Designing a minibinder against a bacterial MarR family transcriptional regulator

The target was a bacterial MarR family transcriptional regulator: MELTSWISLALMRIGTGMATAFDRFFADLGVNQAQFRMLLAVWEHGGQEGIAPSQLAHHLLVERGTVSVMSQRMVKLGWLQRLSGPDRRSHRLVLTAAGGEVLERVAERATRLGSDTFANIGEEELRQTKRLLQLIEERLHEAKP

The starting binder, and first reference, was: MEEEKEEVKETQKEIYRRLSRIYDRHEDRYERAKREGSGLSFLFFFFFSFLERAKKRYEEYFE

Structure prediction before any mutation:
Amino acid sequence: MELTSWISLALMRIGTGMATAFDRFFADLGVNQAQFRMLLAVWEHGGQEGIAPSQLAHHLLVERGTVSVMSQRMVKLGWLQRLSGPDRRSHRLVLTAAGGEVLERVAERATRLGSDTFANIGEEELRQTKRLLQLIEERLHEAKP
Amino acid sequence: MEEEKEEVKETQKEIYRRLSRIYDRHEDRYERAKREGSGLSFLFFFFFSFLERAKKRYEEYFE
């Protein structure tokens, strides 16, 4: 198999595997990996002012329609709330206290995780991998339709 | 409107504070794991990177 084809398929498999592990490990907290990714992105990029849905789609590397459907569900769950944006036709999303508690519960349980997915990998190899992944992500952003 | 914005701001501050405390409780384990390269899952490193950013943001915003 051609090297770049192999890497592309591996990234898809690894991404799926990480999501599956998340869902299995955190199932009893009532949050799945996709919901957690959205909570995290709102927290990380929204700050005190909140984040616009288009910005959220950019950070998550998903389509705007996906953000719309998912954020509506998460507002109904009480994890997100909508705020009026700077103009009257837009809104921004922020975490509620309940949404923050979900992040806290996931983070606390994650501190108990013990496996060695990255064990015995040299620091230079990890840095090179990070640089390559950052470049791939940048090119995916540039190629957006 | 101004009251709602202050409530939202206070809620975000509390979230940052609580995440920062989680980081502090486990910092020694995280730093040891980084130095030794030992036995931690991709989820552990993912969440501690996130918690580390939470602590930094809390310090920047509220200290």
């Amino acid at each position: 198999m051609e090297l770049t084809s192999w890497i592309s398929l591996a990234l898809m498999r690894i991404g799926t595997g990480m999501a599956t592990a998340f869902d299995r490990f955190f199932a009893d907290l009532g949050v799945n990996q996709a919901q957690f990714r959205m909570l995290l992105a709102v927290w990380e990029h929204g700050g005190q002012e909140g984040i616009a849905p288009s910005q959220l789609a950019h950070h998550l590397l998903v389509e705007r329609g996906t953000v719309s459907v998912m954020s509506q569900r998460m507002v109904k769950l009480g994890w997100l709330q909508r705020l009026s944006g700077p103009d009257r036709r837009s809104h921004r999303l922020v975490l509620t206290a309940a949404g923050g508690e979900v992040l806290e519960r996931v983070a606390e349980r994650a501190t108990r995780l013990g496996s060695d997915t990255f064990a015995n990998i040299g620091e230079e190899e990890l840095r090179q991998t990070k640089r390559l992944l950052q470049l791939i992500e940048e090119r995916l952003h540039e190629a957006k339709p | 409107m101004e009251e709602e914005k202050e409530e939202v701001k206070e809620t975000q501050k509390e979230i940052y504070r609580r995440l920062s405390r989680i980081y502090d409780r486990h910092e020694d384990r995280y730093e040891r794991a980084k130095r030794e390269g030992s036995g931690l899952s991709f989820l552990f490193f993912f969440f501690f990177s996130f918690l580390e950013r939470a602590k930094k943001r809390y310090e920047e915003y509220f200290e």

All structures were modeled rather than measured, so read every binding effect as a prediction.

The first mutant was Q12L+I15M+F47R. Binder Q12 had hydrogen-bonded to the target's L95 backbone, I15 had touched target L95 and G100, and F47 had sat among target F22, F26, F36, V106, A107 and A110. The replacements appeared to compromise predicted binding severely. No reliable pose emerged, possibly because arginine put a charge in a hydrophobic pocket.

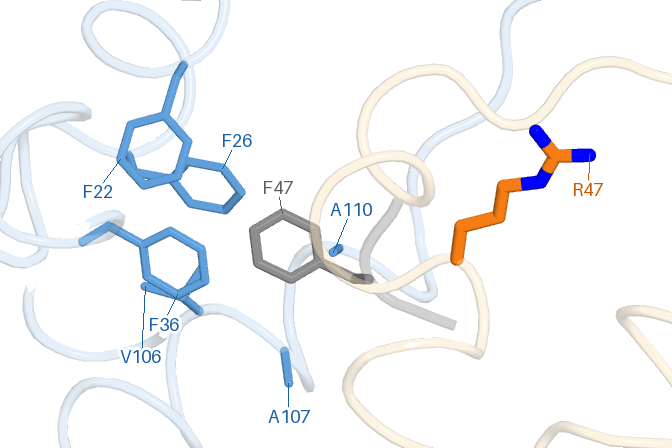
F47R laid onto the earlier pose near target F22, F26 and F36, with the old side chain gray, the new orange and target residues blue. Dashes in these pictures mark polar contacts in a single prediction; some don't hold up in repeat predictions, and the text doesn't count them.

I15M+F47W+F50G revisited binder positions 15 and 47 and replaced F50, which had rested on target L40 and W43. Predicted binding was diminished. Again the binder could not be placed with confidence. Glycine may have cost both packing and helix stability, and tryptophan may have crowded the pocket.

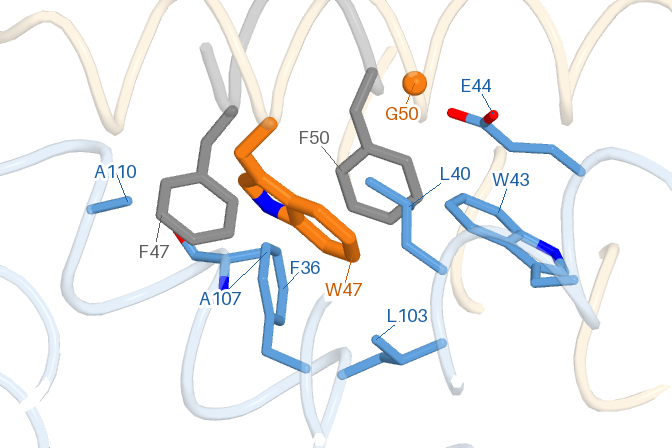
F47W+F50G near target F36, L40, W43 and A107.

In K9M+F42Q+R53S, binder K9 had touched target Q48, F42 had met target M18, A21, T117 and F118, and R53 had formed a salt bridge with target E44. Modeled binding was essentially unaffected, and the reference stayed. Q42 still reached target M18 and F118, while the salt bridge vanished, suggesting that neither ring nor bridge was essential here.

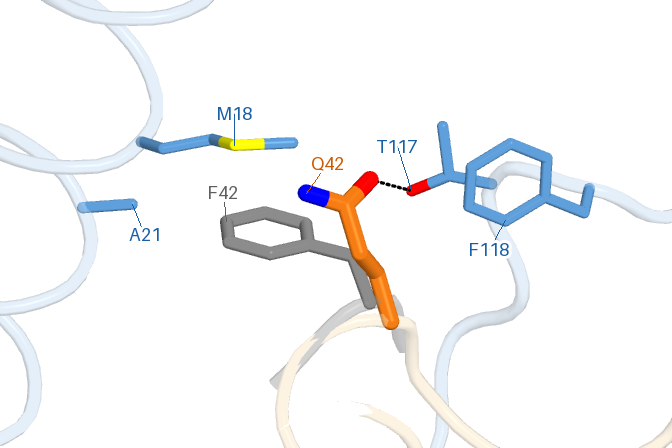
F42Q beside target M18, A21, T117 and F118.

Next came L19F+L40E+L43F. Binder L19 had touched target W43 and E104, loop residue L40 had bonded to the target's S115 backbone, and L43 had touched target F22 and L113. This mutant was predicted to bind more avidly and became the reference. F19 added target L103, and F43 added target A21, F25 and F26, while E40 made little contact. The larger rings probably filled these hydrophobic patches better.

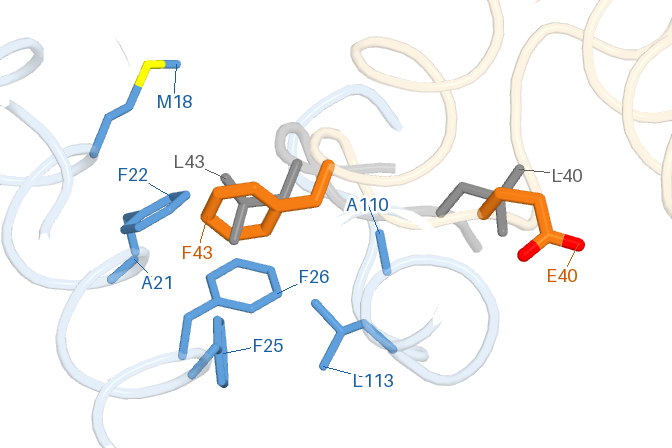
L43F+L40E with target A21, F22, F25, F26 and L113.

In Q12R+Y61E, binder Q12 had bonded to the target's L95 backbone, and Y61 had grazed target Q48. The mutant ranked above the reference in predicted binding and was carried forward. R12 lay against target W43, G47 and Q48 and hydrogen-bonded to the G47 backbone, while E61 bonded to target Q48. Together they plausibly secured that target loop from both binder helices.

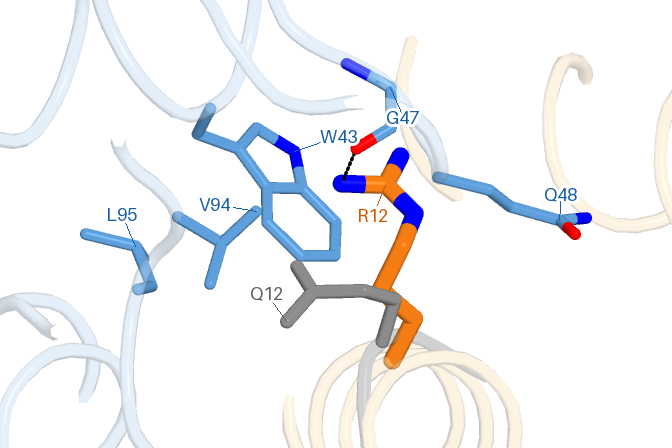
Q12R near target W43, G47, Q48 and L95.

F46M+F47A+S49D altered the binder's second helix, where F46 had touched target F36 and L40, F47 had touched target F36, V106, A107 and A110, and S49 had no lasting partner. Computed binding went up, making this the reference. M46 kept only target F36, A47 kept only target A107, and D49 stayed free. Less bulk may have let the helix settle better, though the contacts alone did not explain the gain.

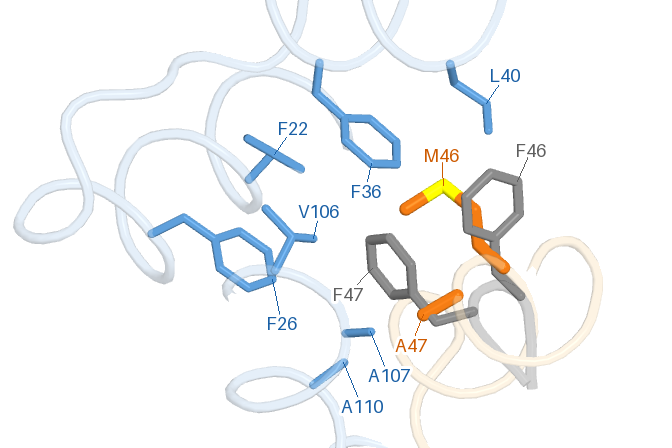
F47A+F46M facing target F36, L40, V106, A107 and A110.

Before F42L+R57L+E63L, binder F42 had touched target M18 and F118, R57 had bonded to the target's E44 backbone, and E63 had no regular contact. The set appeared to weaken predicted binding. L42 only skimmed the target, L57 touched target E44 without the bond, and binder Y16 lost target W43. The cost could not be assigned to one replacement.

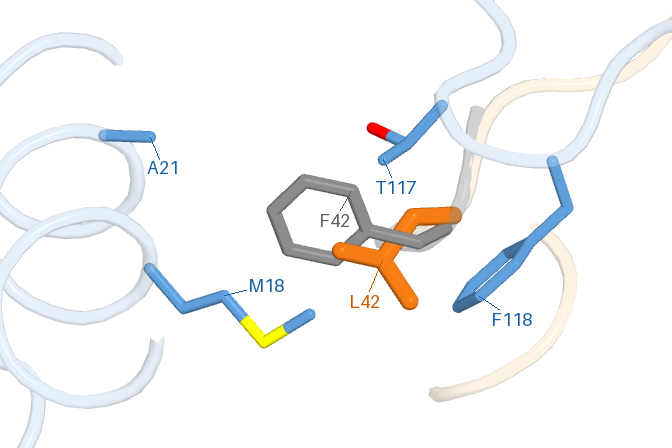
F42L beside target M18, T117 and F118.

K9Y+R12F+M46L replaced binder K9, which had grazed target Q48, R12, which had held the target's G47 backbone, and M46, which had touched target F36. Modeled binding was reduced. F12 spread onto target V94 and L95 but could not make the hydrogen bond, Y9 remained peripheral, and L46 lost steady contact. Extra packing apparently did not offset these losses.

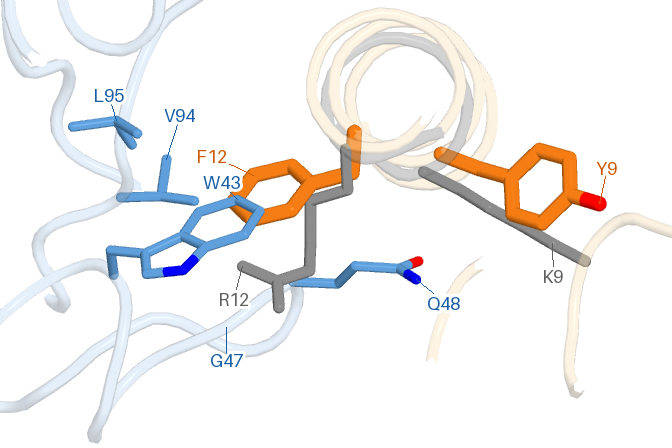
R12F+K9Y near target W43, G47, Q48, V94 and L95.

In I15F+R29Q+F43Y, binder I15 had touched target W43, L95 and G100, R29 had engaged target T111, and F43 had nestled among target F22, F25 and F26. Predicted binding suffered badly. Y43 hydrogen-bonded to target Q33 and the M18 backbone but lost A21 and L113. F15 left target L95, and Q29 kept only its bond to the target's T111 backbone. Burying a hydroxyl may have cost more than its bonds repaid.

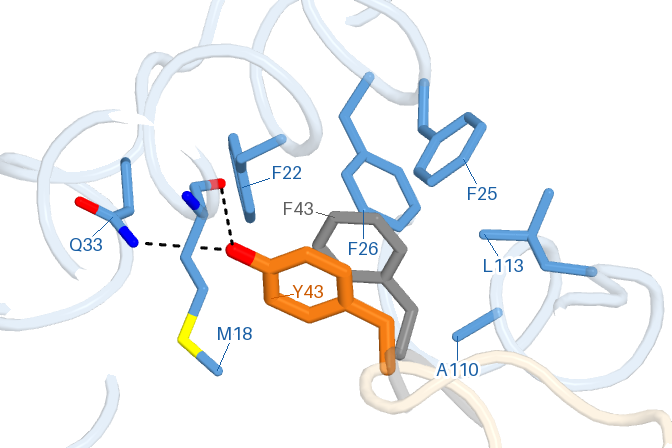
F43Y among target M18, F22, F25, F26 and Q33.

K9E+R12T+F48W changed binder K9 and R12, by the target's G47 and Q48, and F48, which had leaned on target T111. The mutant was expected to bind far less avidly than the reference. E9 and T12 touched target Q48, but T12 no longer reached W43 or G47, and W48 had no stable contact. Threonine was probably too short to do arginine's job.

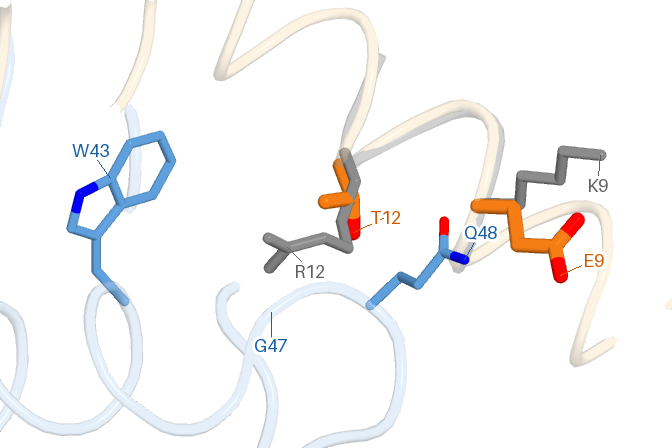
R12T+K9E near target W43, G47 and Q48.

In F19L+A47F+R57I, binder F19 had touched target W43, L103 and E104, A47 had touched target A107, and R57 had bonded to target E44. Predicted binding ranked far below the reference. F47 regained its broad pocket contacts, but binder M46 and F50 lost target F36. L19 kept only target L103, and I57 lacked the hydrogen bond. The restored ring may have displaced its neighbors, compounding the loss at 19.

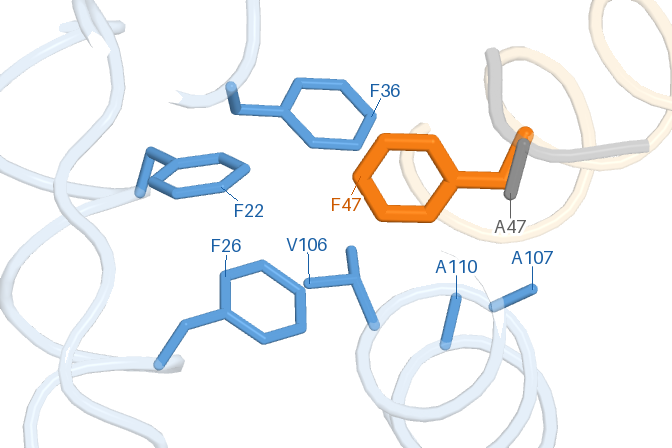
A47F among target F22, F26, F36 and A107.

R18Q+R29I+F43Y replaced binder R18, salt-bridged to target E104, R29, bonded to the target's T111 backbone, and F43 in the target's aromatic cluster. Computed binding went sharply down. Q18 and I29 lost those polar links, and Y43 again bonded to the target's M18 backbone while leaving A21 and L113. That added to the suspicion against tyrosine, without isolating it.

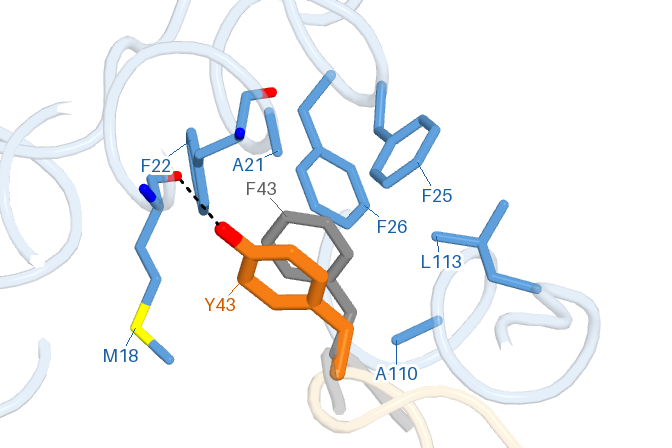
F43Y with target M18, A21, F22, F25, F26 and L113.

Before I15V+H26L+R53Q, binder I15 had touched target W43, L95 and G100, H26 had touched target T111, and R53 had paired with target E44. The replacements appeared to compromise modeled binding greatly. V15 lost target L95, L26 kept target T111, and Q53 lost the salt bridge. Since losing that bridge had been tolerated earlier, positions 15 and 26 seemed the likelier causes.

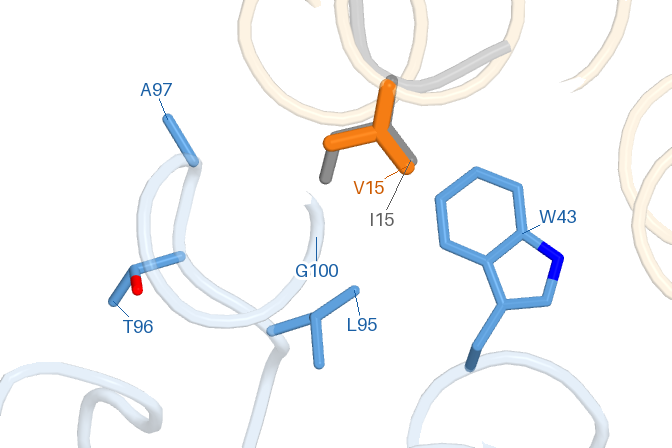
I15V near target W43, L95 and G100.

In S38R+R57L, binder loop residue S38 had brushed target D116 and A119, and R57 had bonded to target E44. Predicted binding was about unchanged, so neither replacement was kept. R38 formed a salt bridge with target E123 and touched L126, while L57 gave up the hydrogen bond. The effects may have canceled, or both may have been small.

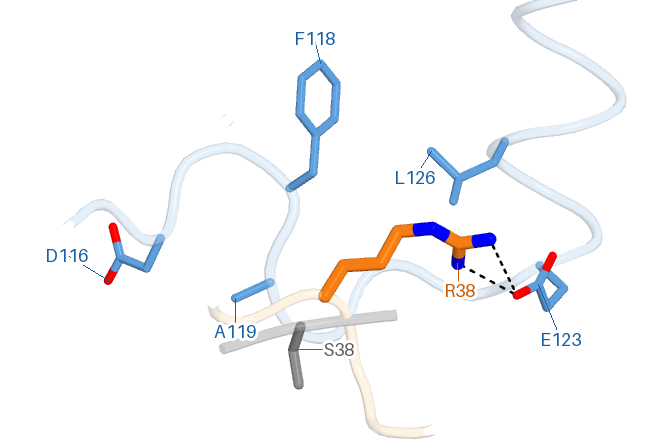
S38R near target D116, A119, E123 and L126.

E14S+F42L+K56E changed binder E14 and K56, neither in steady contact, and F42, which had rested on target M18 and F118. Modeled binding improved, and this became the reference. L42 packed against target T117 and F118, the binder backbone at 40 and 42 bonded to T117, and binder S38 and F45 reached F118. This closer loop pairing may explain the gain. F42L had also appeared in a losing mutant, so its effect probably depended on its companions.

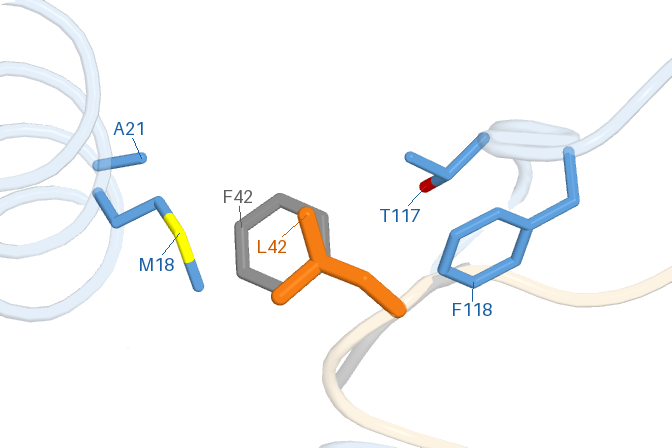
F42L with target M18, A21, T117 and F118.

In F43V+A47Q+F50I, binder F43 had occupied the target's aromatic cluster, A47 had touched target A107, and F50 had covered target F36, L40 and L103. The mutant ranked far below the reference in predicted binding. V43 lost target A21, F22 and F25, I50 kept only target L40, and Q47 lay against target F36 and A107. Smaller branched residues and a polar amide likely suited this greasy surface poorly.

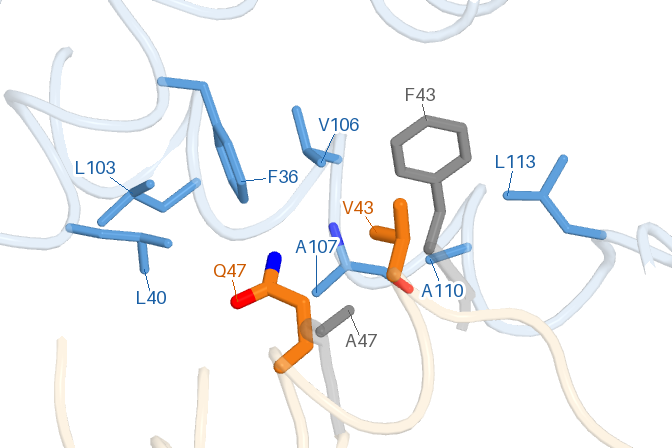
F43V+A47Q near target F36, A107, A110 and L113.

R18Y+S38W+F48Y replaced binder R18, paired with target E104, S38, against target F118, and F48, against target T111. Computed binding fell steeply. Y18 touched target E104 without a salt bridge, W38 and Y48 lost their packing, and the backbone bonds to target T117 disappeared. Lost charge pairing and a disturbed loop may both have contributed.

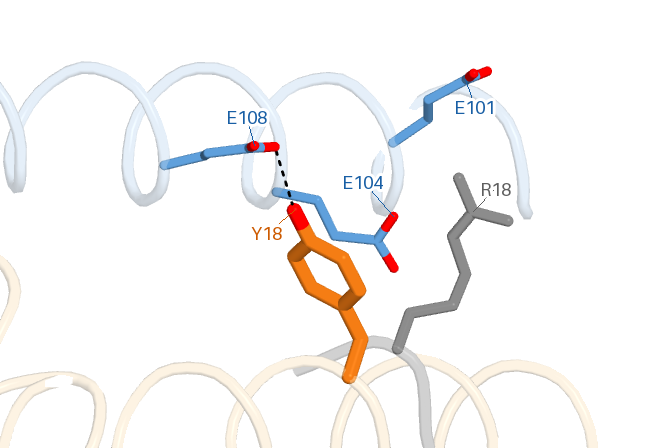
R18Y near target E101, E104 and E108.

The best design carried L19F+L40E+L43F, Q12R+Y61E, F46M+F47A+S49D and E14S+F42L+K56E. It had a confidently modeled interface and was predicted to bind far better than the start: MEEEKEEVKETRKSIYRRFSRIYDRHEDRYERAKREGSGESLFFFMAFDFLERAKERYEEEFE

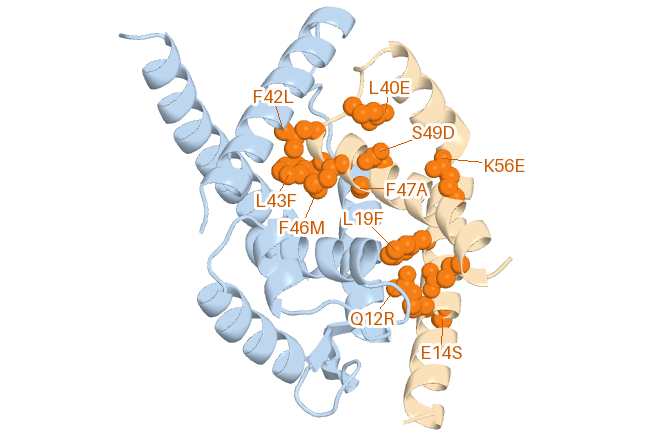
The final complex, with the target pale blue, the binder pale orange and side chains that differ from the start as orange spheres.

Overall, the predictions favored a hydrophobic center with carefully placed bulk. That meant phenylalanine at binder 43 for target F22, F25 and F26, at 19 for target W43 and L103, and at 50 for target F36, L40 and L103. Alongside these sat a small alanine at binder 47, a flexible methionine at 46, isoleucine at 15 and phenylalanine at 48. Around the rim, they favored binder R12 and E61 for hydrogen bonds to target G47 and Q48, R18 for target E104, R29 for the target's T111 backbone, and backbone pairing between binder 39 to 42 and target S115 to T117.

They disfavored mutants with large or polar residues at binder 47, tyrosine or valine at 43, smaller residues at 19 or 50, bigger rings at 48, or replacements of I15 or the arginines at 12, 18 and 29. Because the replacements always came in groups, each single-position preference remained an inference.